# Mutating a nanobody against a Fusobacterium Fido domain protein

The target was a Fido domain-containing protein from Fusobacterium.

Target sequence: MDYQLKNSNSDGEKLKIILEYHIKFERIHPFSDGNGRTGRLIMLALMLENNLTPFVITVENKAKYMDILRNQDIESFVGLVEPLMEEEKKRIIAFKKLSNLQI

Starting nanobody, numbered sequentially along the chain: QVQLQESGGGTVQPGGSLKLSCSAAPEFMSSLRKAGWFRQAPGQEREFVAGITLKIGVTYYADSVKGRFTISRDNAMNAVYLQMNSVKAEDTAVYYCAADRTFTGFRFKDEFDYWGQGTQVTVSS

Co-folded model of the target and the binder:
């Protein structure tokens, strides 16, 4: 997995690899620490290491996320995650503007 | 008015290469979440070939073209491309560009609202 990420050429390829690993991790270790927090923390760390904007699964999306894991549905996972990453990018940009203006 | 416009179709020898383009106006392209290519051979249903997400660039391929075809995007040119390498006789079809403002999947034609008119690709020996 780390070797594949180092050889990736695009954010899309990196994201797909990370999400596929998360699906596999949750299949092998379903809720190993209760709520699947370990798998999501690993996913977050991998995203940050690869300069991808992280995301949070909201309460509104939890059922869809669980169906994605159950069905190992990488296409739907990408579709769920991409808009969440975009919203987080908007928050980061807005935060930087506020921080620069206040200084 | 044509919202998606394909180009680059034609005749190619087996084992050869061809590059298809799908272009749109910048305002329309910026509103899209996904694009892809489908193909339809005579007497067959339209089938998925390749797809790409337009914000991050995640790609998907039908098993029949994986390793031979590459989908890509060019934000500056407001275009999506299909690079077809190592083409085979069974790749002969009309190729359609498709796009959508939402993302629910890539595999089915009813997941796409916008379609080009199609471009013929013929692989002949």

All structures and outcomes here were computed with a predictive model, not measured, and real binding may differ.

## Trial 1: R33->S/V58->I

In the starting design, the first parent, CDR1 residue R33 formed a salt bridge with target E82 and lay against P83. V58 in CDR2 rested on target G12, K16 and V78. With R33->S/V58->I, predicted binding was reduced.

The model could not place the variant reliably. Serine cannot make a salt bridge, and isoleucine may have crowded the valine's site, but either mutation could have been responsible.

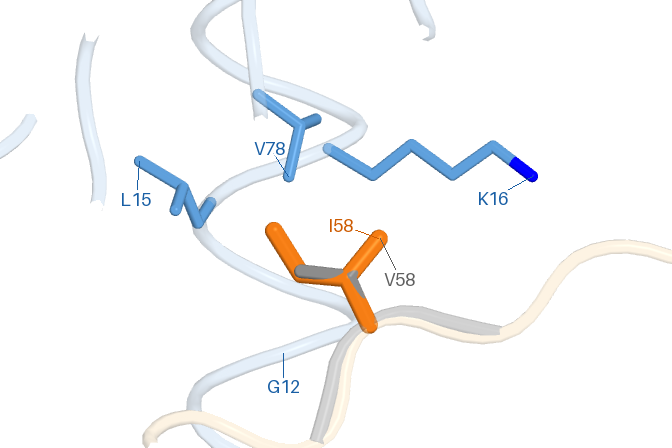
V58->I laid onto the parent's pose near target G12, L15, K16 and V78, with the old side chain gray, the new one orange and target residues blue. Here and below, any dashes link polar atoms that lie close in one sampled model; some don't hold up in repeat predictions, and the text doesn't count them.

## Trial 2: F103->Y/F106->M

Both mutations lay in CDR3, where F103 packed against target E75 and G79 while F106 only grazed E75. Predicted binding was unchanged, and the parent was kept.

Y103 preserved the packing and added a hydrogen bond to the backbone of target E75, while M106 remained peripheral. An extra hydrogen bond may earn little when its partners must first give up water.

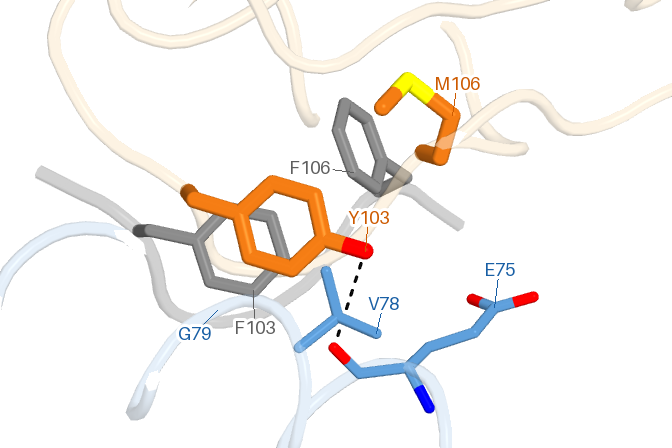
F103->Y/F106->M beside target E75, V78 and G79.

## Trial 3: K55->R/G57->N

In CDR2, K55 leaned on target E82, and G57 made glancing contact with G12 and E82. The double mutant was less likely to bind, by the model, and was discarded.

No dependable pose emerged. Arginine kept the charge but has a broader tip, and asparagine put a side chain where there had been none, so either may have fitted poorly.

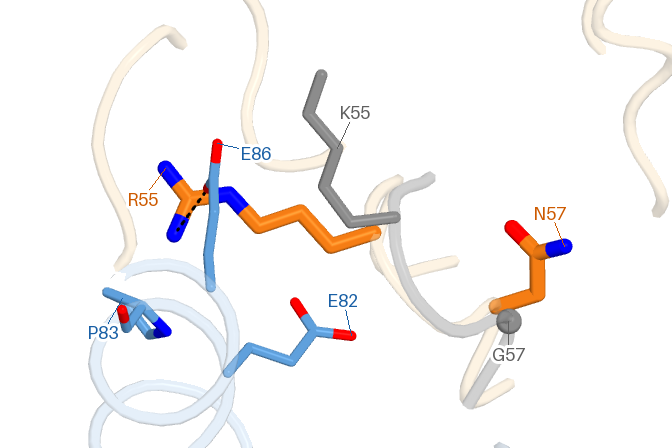
K55->R/G57->N near target E82, P83 and E86.

## Trial 4: F106->H

This mutation changed only the CDR3 phenylalanine that brushed target E75. The variant ranked lower than the parent.

Its placement was uncertain, and so slight an original contact does not explain the loss. Since methionine had been tolerated, a nonpolar side chain here may have helped shape the loop.

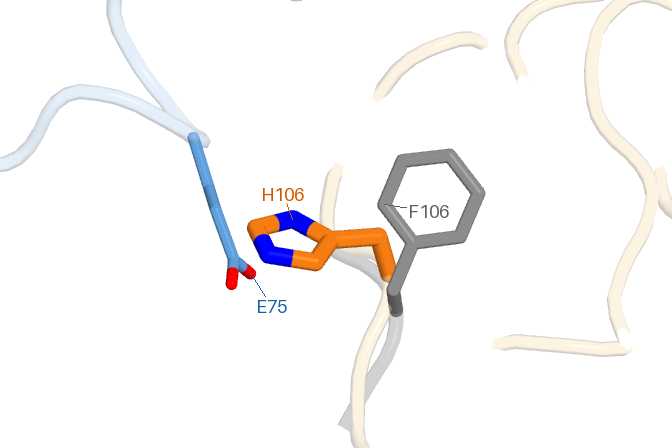
F106->H laid onto the parent's pose, next to target E75.

## Trial 5: Y60->R

The ring of CDR2 residue Y60 lay against target K16 and E75. With arginine there, predicted affinity was about the same, so the parent stayed.

R60 packed against target E75 and formed a salt bridge with it, but no longer touched K16. Binder F103 gained contact with target V78, while binder R107 lost its own bridge to E75. One arginine appeared simply to have taken over from another.

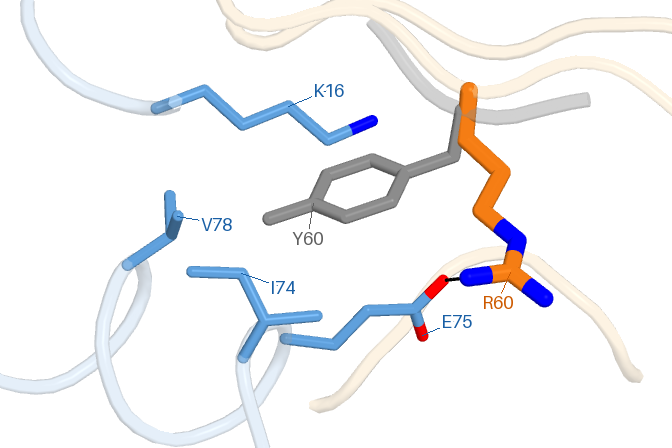
Y60->R among target K16, I74, E75 and V78.

## Trial 6: K55->H

Binder K55, which rested on target E82, was now mutated alone. Predicted affinity was lower, and histidine was not kept.

The model found no convincing arrangement of the complex. Histidine is shorter, stiffer and mostly uncharged, so it probably suited this acidic patch less well than lysine.

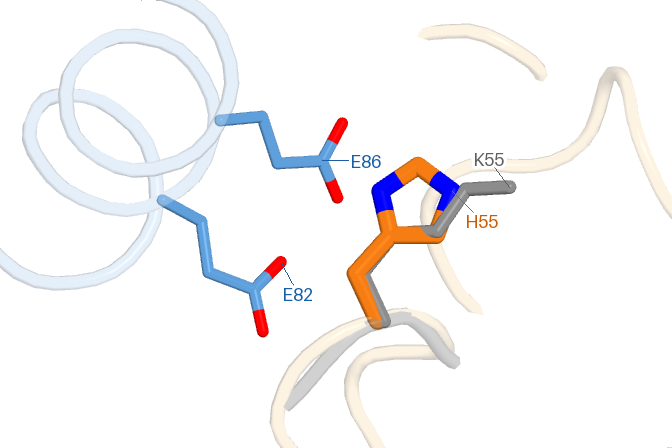
K55->H facing target E82 and E86.

## Trial 7: I56->L/G105->V

CDR2 residue I56 packed against target D11, L15, E82 and M85, with hydrogen bonds involving the backbone to G12 and E82. G105 in CDR3 just reached target E75. The variant ranked lower and was dropped.

It had no reliable pose. Leucine branches differently from isoleucine and may have fitted the site poorly, or valine may have strained CDR3; the trial could not separate the two.

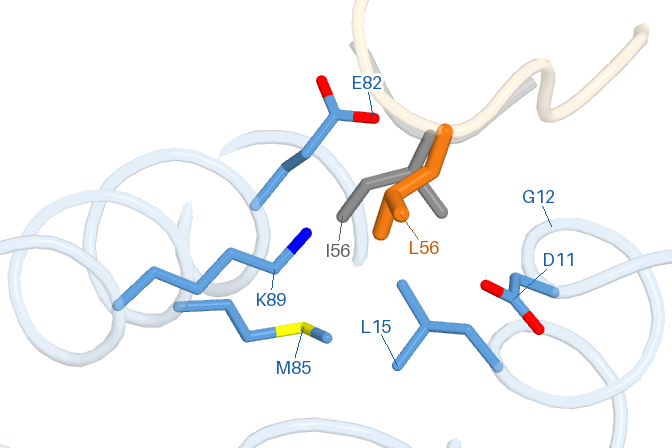
I56->L among target D11, G12, L15, E82, M85 and K89.

## Trial 8: G57->P/F106->R

Both binder residues were marginal contacts, G57 with target G12 and E82, and F106 with E75. Predicted binding was reduced, leaving the parent in place.

The complex could not be modelled with confidence. Proline restricts the backbone and might have distorted CDR2. Arginine, though opposite in charge to target E75, may have shared histidine's drawback of being polar at position 106.

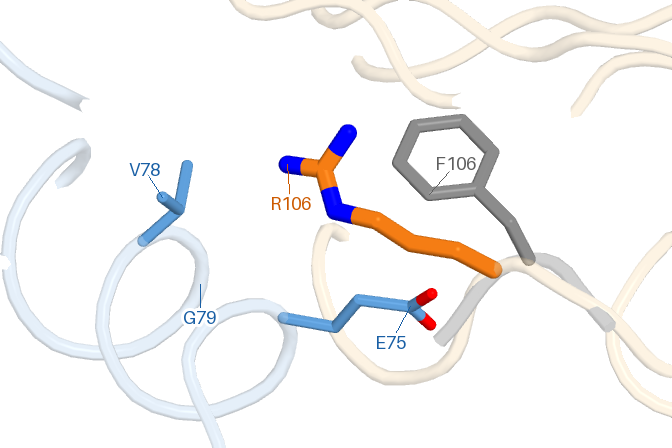
F106->R laid onto the parent's pose near target E75, V78 and G79.

## Trial 9: T53->H/Y60->F

In CDR2, T53 packed against target E82 and hydrogen-bonded to it, while Y60 touched K16 and E75. By the model, this pair was less likely to bind, and it was set aside.

No trustworthy pose was obtained. Position 60 had already accepted arginine, which cast suspicion on replacing the small, hydrogen-bonding threonine with a ring, although neither mutation was tested alone.

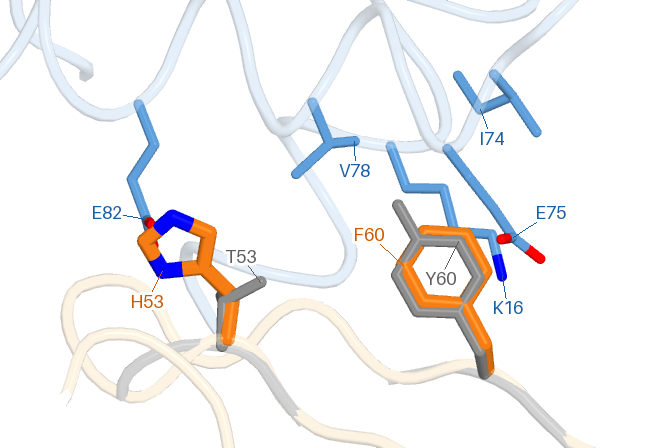
T53->H/Y60->F laid onto the parent's pose near target K16, I74, E75, V78 and E82.

## Trial 10: G105->K/F106->I

These CDR3 neighbors, G105 and F106, each skimmed target E75. Predicted binding was improved, and the double mutant became the parent.

K105 formed a salt bridge with target D73 and packed against E75, and I106 made a backbone hydrogen bond to E75. Binder F103 traded its contact with target E75 for one with V78. Lysine plausibly complemented the two acids while isoleucine kept position 106 nonpolar, but the credit belonged to the pair.

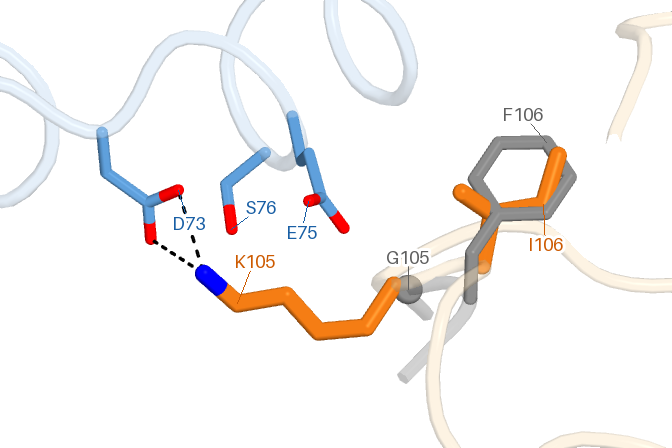
G105->K/F106->I beside target D73, E75 and S76.

## Trial 11: T104->G

T104 in CDR3 made only faint contact with target E75 and S76. With glycine in its place, predicted affinity was far higher, and the mutation was carried forward.

G104 itself merely grazed target G79; the larger changes lay elsewhere. Binder F103 moved from target V78 and G79 onto E82 and P83, and binder R33 gained a salt bridge with E86, although I56 lost its backbone hydrogen bond to target E82. Removing the side chain probably gave CDR3 the room or flexibility to settle differently along the helix.

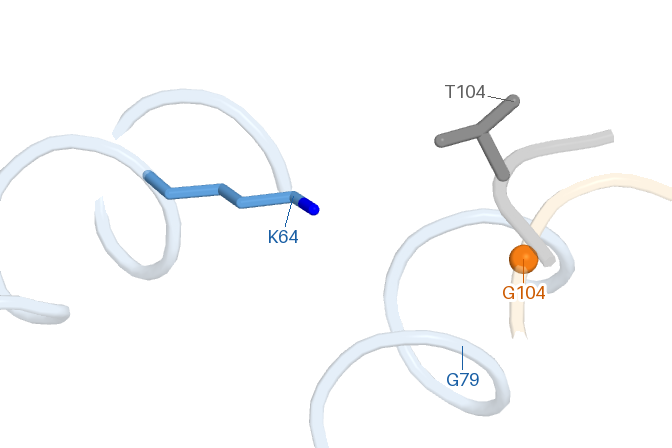
T104->G with target K64 and G79.

## Trial 12: I56->Y/F108->R

Binder I56 still packed against target D11, L15, E82 and M85, its backbone bonded to that of G12. F108 in CDR3 had no persistent target contact. The variant ranked higher and became the new parent.

Y56 gave up target D11 but kept the other contacts and reached E86 and K89, packing against and hydrogen-bonding to both. Binder K55 gained contact with target E86, while R33 lost its bridge there, and binder K105 and I106 re-engaged E75. Tyrosine's long ring and polar tip seemed the likelier cause, since R108 stayed off the target, but an indirect contribution from arginine remained possible.

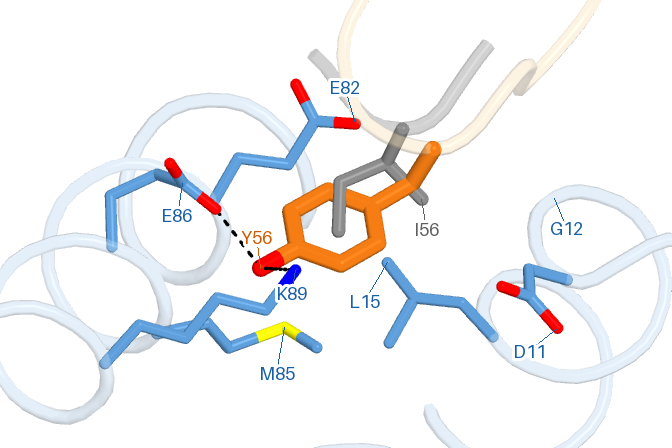
I56->Y among target D11, G12, L15, E82, M85, E86 and K89.

## Trial 13: R101->Q/F103->R

In the parent's CDR3, R101 had no lasting contact with the target, while F103 lay across target E82, P83 and E86. The variant ranked about level and was not adopted.

Q101 also stayed clear of the target. R103 formed a salt bridge with target E82 and packed against P83. Binder K105 regained its bridge to target D73, but R107 lost a backbone hydrogen bond to E75. Gains and losses apparently balanced.

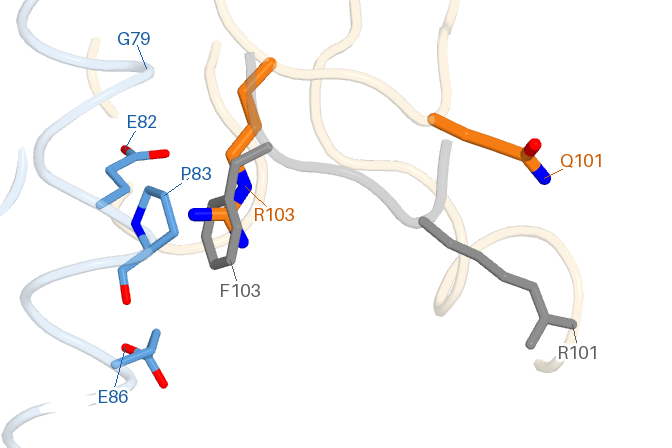
R101->Q/F103->R with target G79, E82, P83 and E86.

## Trial 14: F103->R

Here the binder ring covering target E82, P83 and E86 was replaced without changing R101. Predicted binding was unchanged, and the parent was retained.

R103 bridged to target E82 and packed against G79 and P83, with the same shifts at binder K105 and R107 as before. Charge pairing seemed to substitute for aromatic packing without surpassing it.

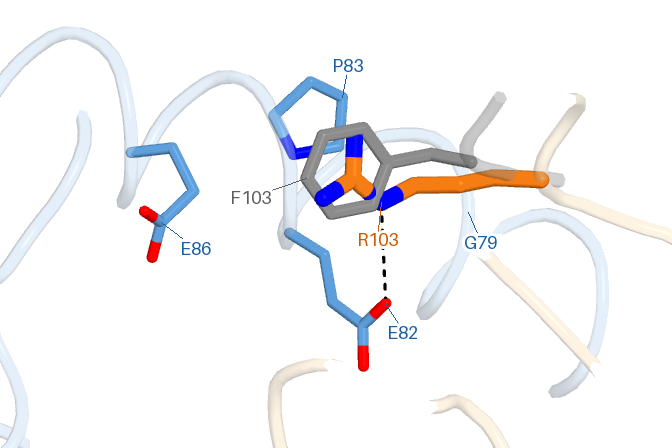
F103->R over target G79, E82, P83 and E86.

## Trial 15: K55->G

By now, binder K55 both packed against target E86 and formed a salt bridge with it. Glycine gave lower predicted affinity, so lysine stayed.

G55 only brushed target E82, and binder Y56 and F103 also lost their contacts with E86. A backbone hydrogen bond from Y56 to target E82 and the return of the K105 bridge to target D73 did not compensate. Lysine probably held together a group of contacts around E86.

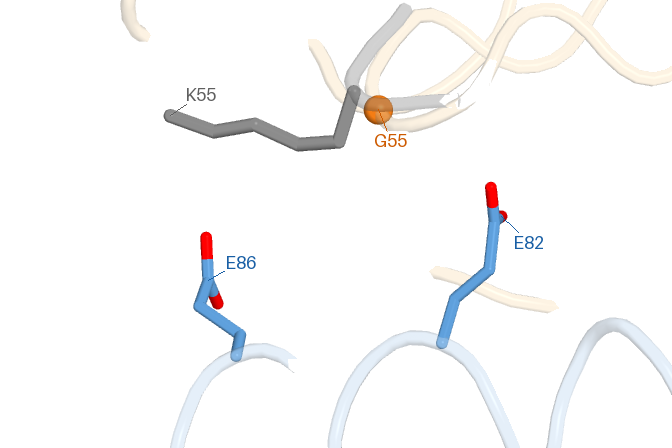
K55->G near target E82 and E86.

## Trial 16: L54->M

L54 in CDR2 made no consistent contact with the target. With methionine, predicted binding was essentially unchanged, and the parent stood.

M54 did not engage the target either, which likely explained the tolerance. Binder K105 picked up target D73, while F103 lost contact with E86.

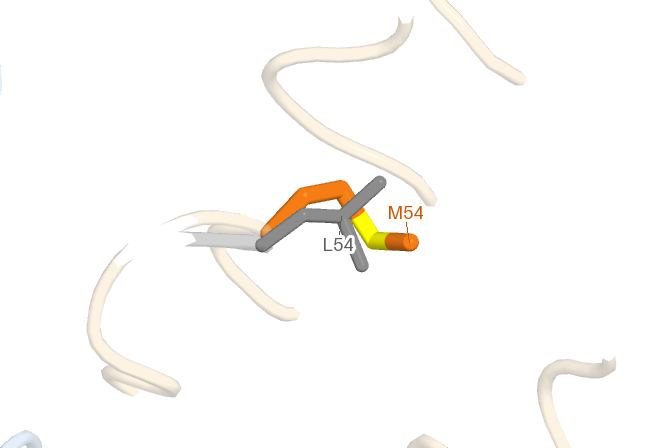
L54->M, with no target residue close enough to be drawn.

## Trial 17: Y60->E/G104->D

Binder Y60 packed against target E75, and G104 lightly touched G79. The double mutant was far less likely to bind, by the model, and was rejected.

E60 and D104 formed salt bridges with target K16 and K64, respectively, but E60 also sat close to the like charge of E75. Binder F103 slid from target E82, P83 and E86 back to V78 and G79, reversing the shift seen in trial 11. Repulsion and the loss of glycine may both have outweighed the new bridges.

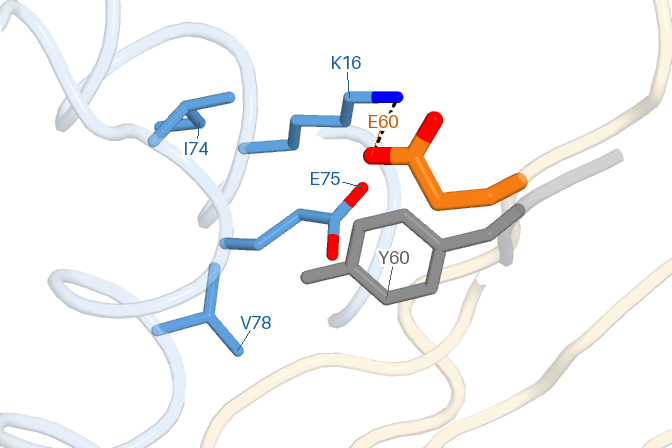
Y60->E among target K16, I74, E75 and V78.

## Trial 18: Y56->M/Y60->D

Binder Y56 spanned target L15, E82, M85, E86 and K89, while Y60 rested on E75. Predicted binding was reduced, and the parent was kept.

M56 made much the same contacts as the original isoleucine, missing target E86 and K89. D60 scarcely reached target K16, and binder R107 lost its salt bridge with E75. Both the loss of tyrosine's reach and another acid near E75 could have contributed.

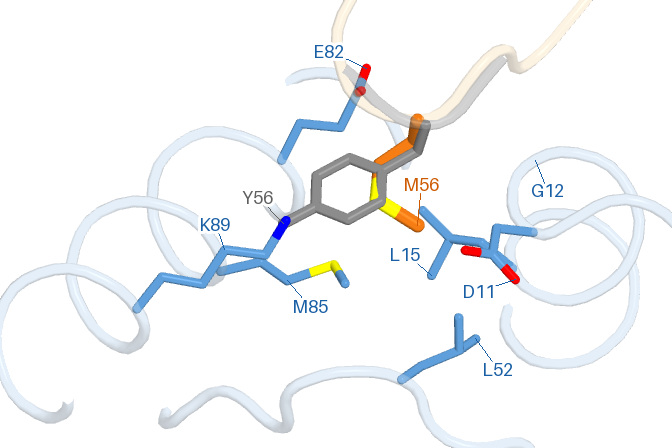
Y56->M among target D11, G12, L15, L52, E82, M85 and K89.

## What the predictions favor

The best design came from trial 12 and carried I56->Y/T104->G/G105->K/F106->I/F108->R. It ranked far higher than the starting nanobody, with a confidently modelled interface.

Final sequence: QVQLQESGGGTVQPGGSLKLSCSAAPEFMSSLRKAGWFRQAPGQEREFVAGITLKYGVTYYADSVKGRFTISRDNAMNAVYLQMNSVKAEDTAVYYCAADRTFGKIRRKDEFDYWGQGTQVTVSS

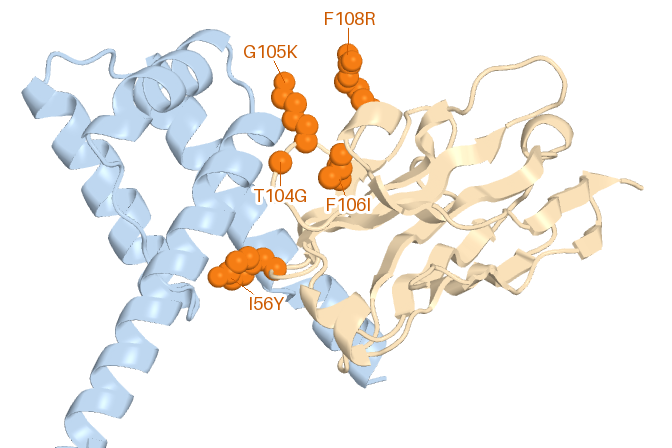
The final complex, with the target pale blue, the binder pale orange and side chains that differ from the start as orange spheres.

The predictions favored CDR2 and CDR3 working together on a largely helical, acidic surface. In CDR2, they favored tyrosine at 56, packing on target L15 and M85 and hydrogen-bonding to E86 and K89, with lysine at 55 pairing with E86. Binder T53 hydrogen-bonded to target E82, V58 filled the site among G12, K16 and V78, and T59 made a backbone hydrogen bond to K16. Position 60 accepted tyrosine or arginine against target E75.

In CDR3, the clearest single gain came from glycine at 104, which apparently let position 103 cover target E82 and P83, where phenylalanine and arginine served about equally. Target E75 was held by binder K105, the backbone of a nonpolar residue at 106, and a salt bridge from R107.

The predictions argued against histidine or glycine at 55 and histidine at 106. With less certainty, because these came in pairs, they also disfavored acids at 60 or 104, replacing G57, and losing tyrosine's reach at 56. Added salt bridges were not enough when they displaced existing contacts or brought like charges together.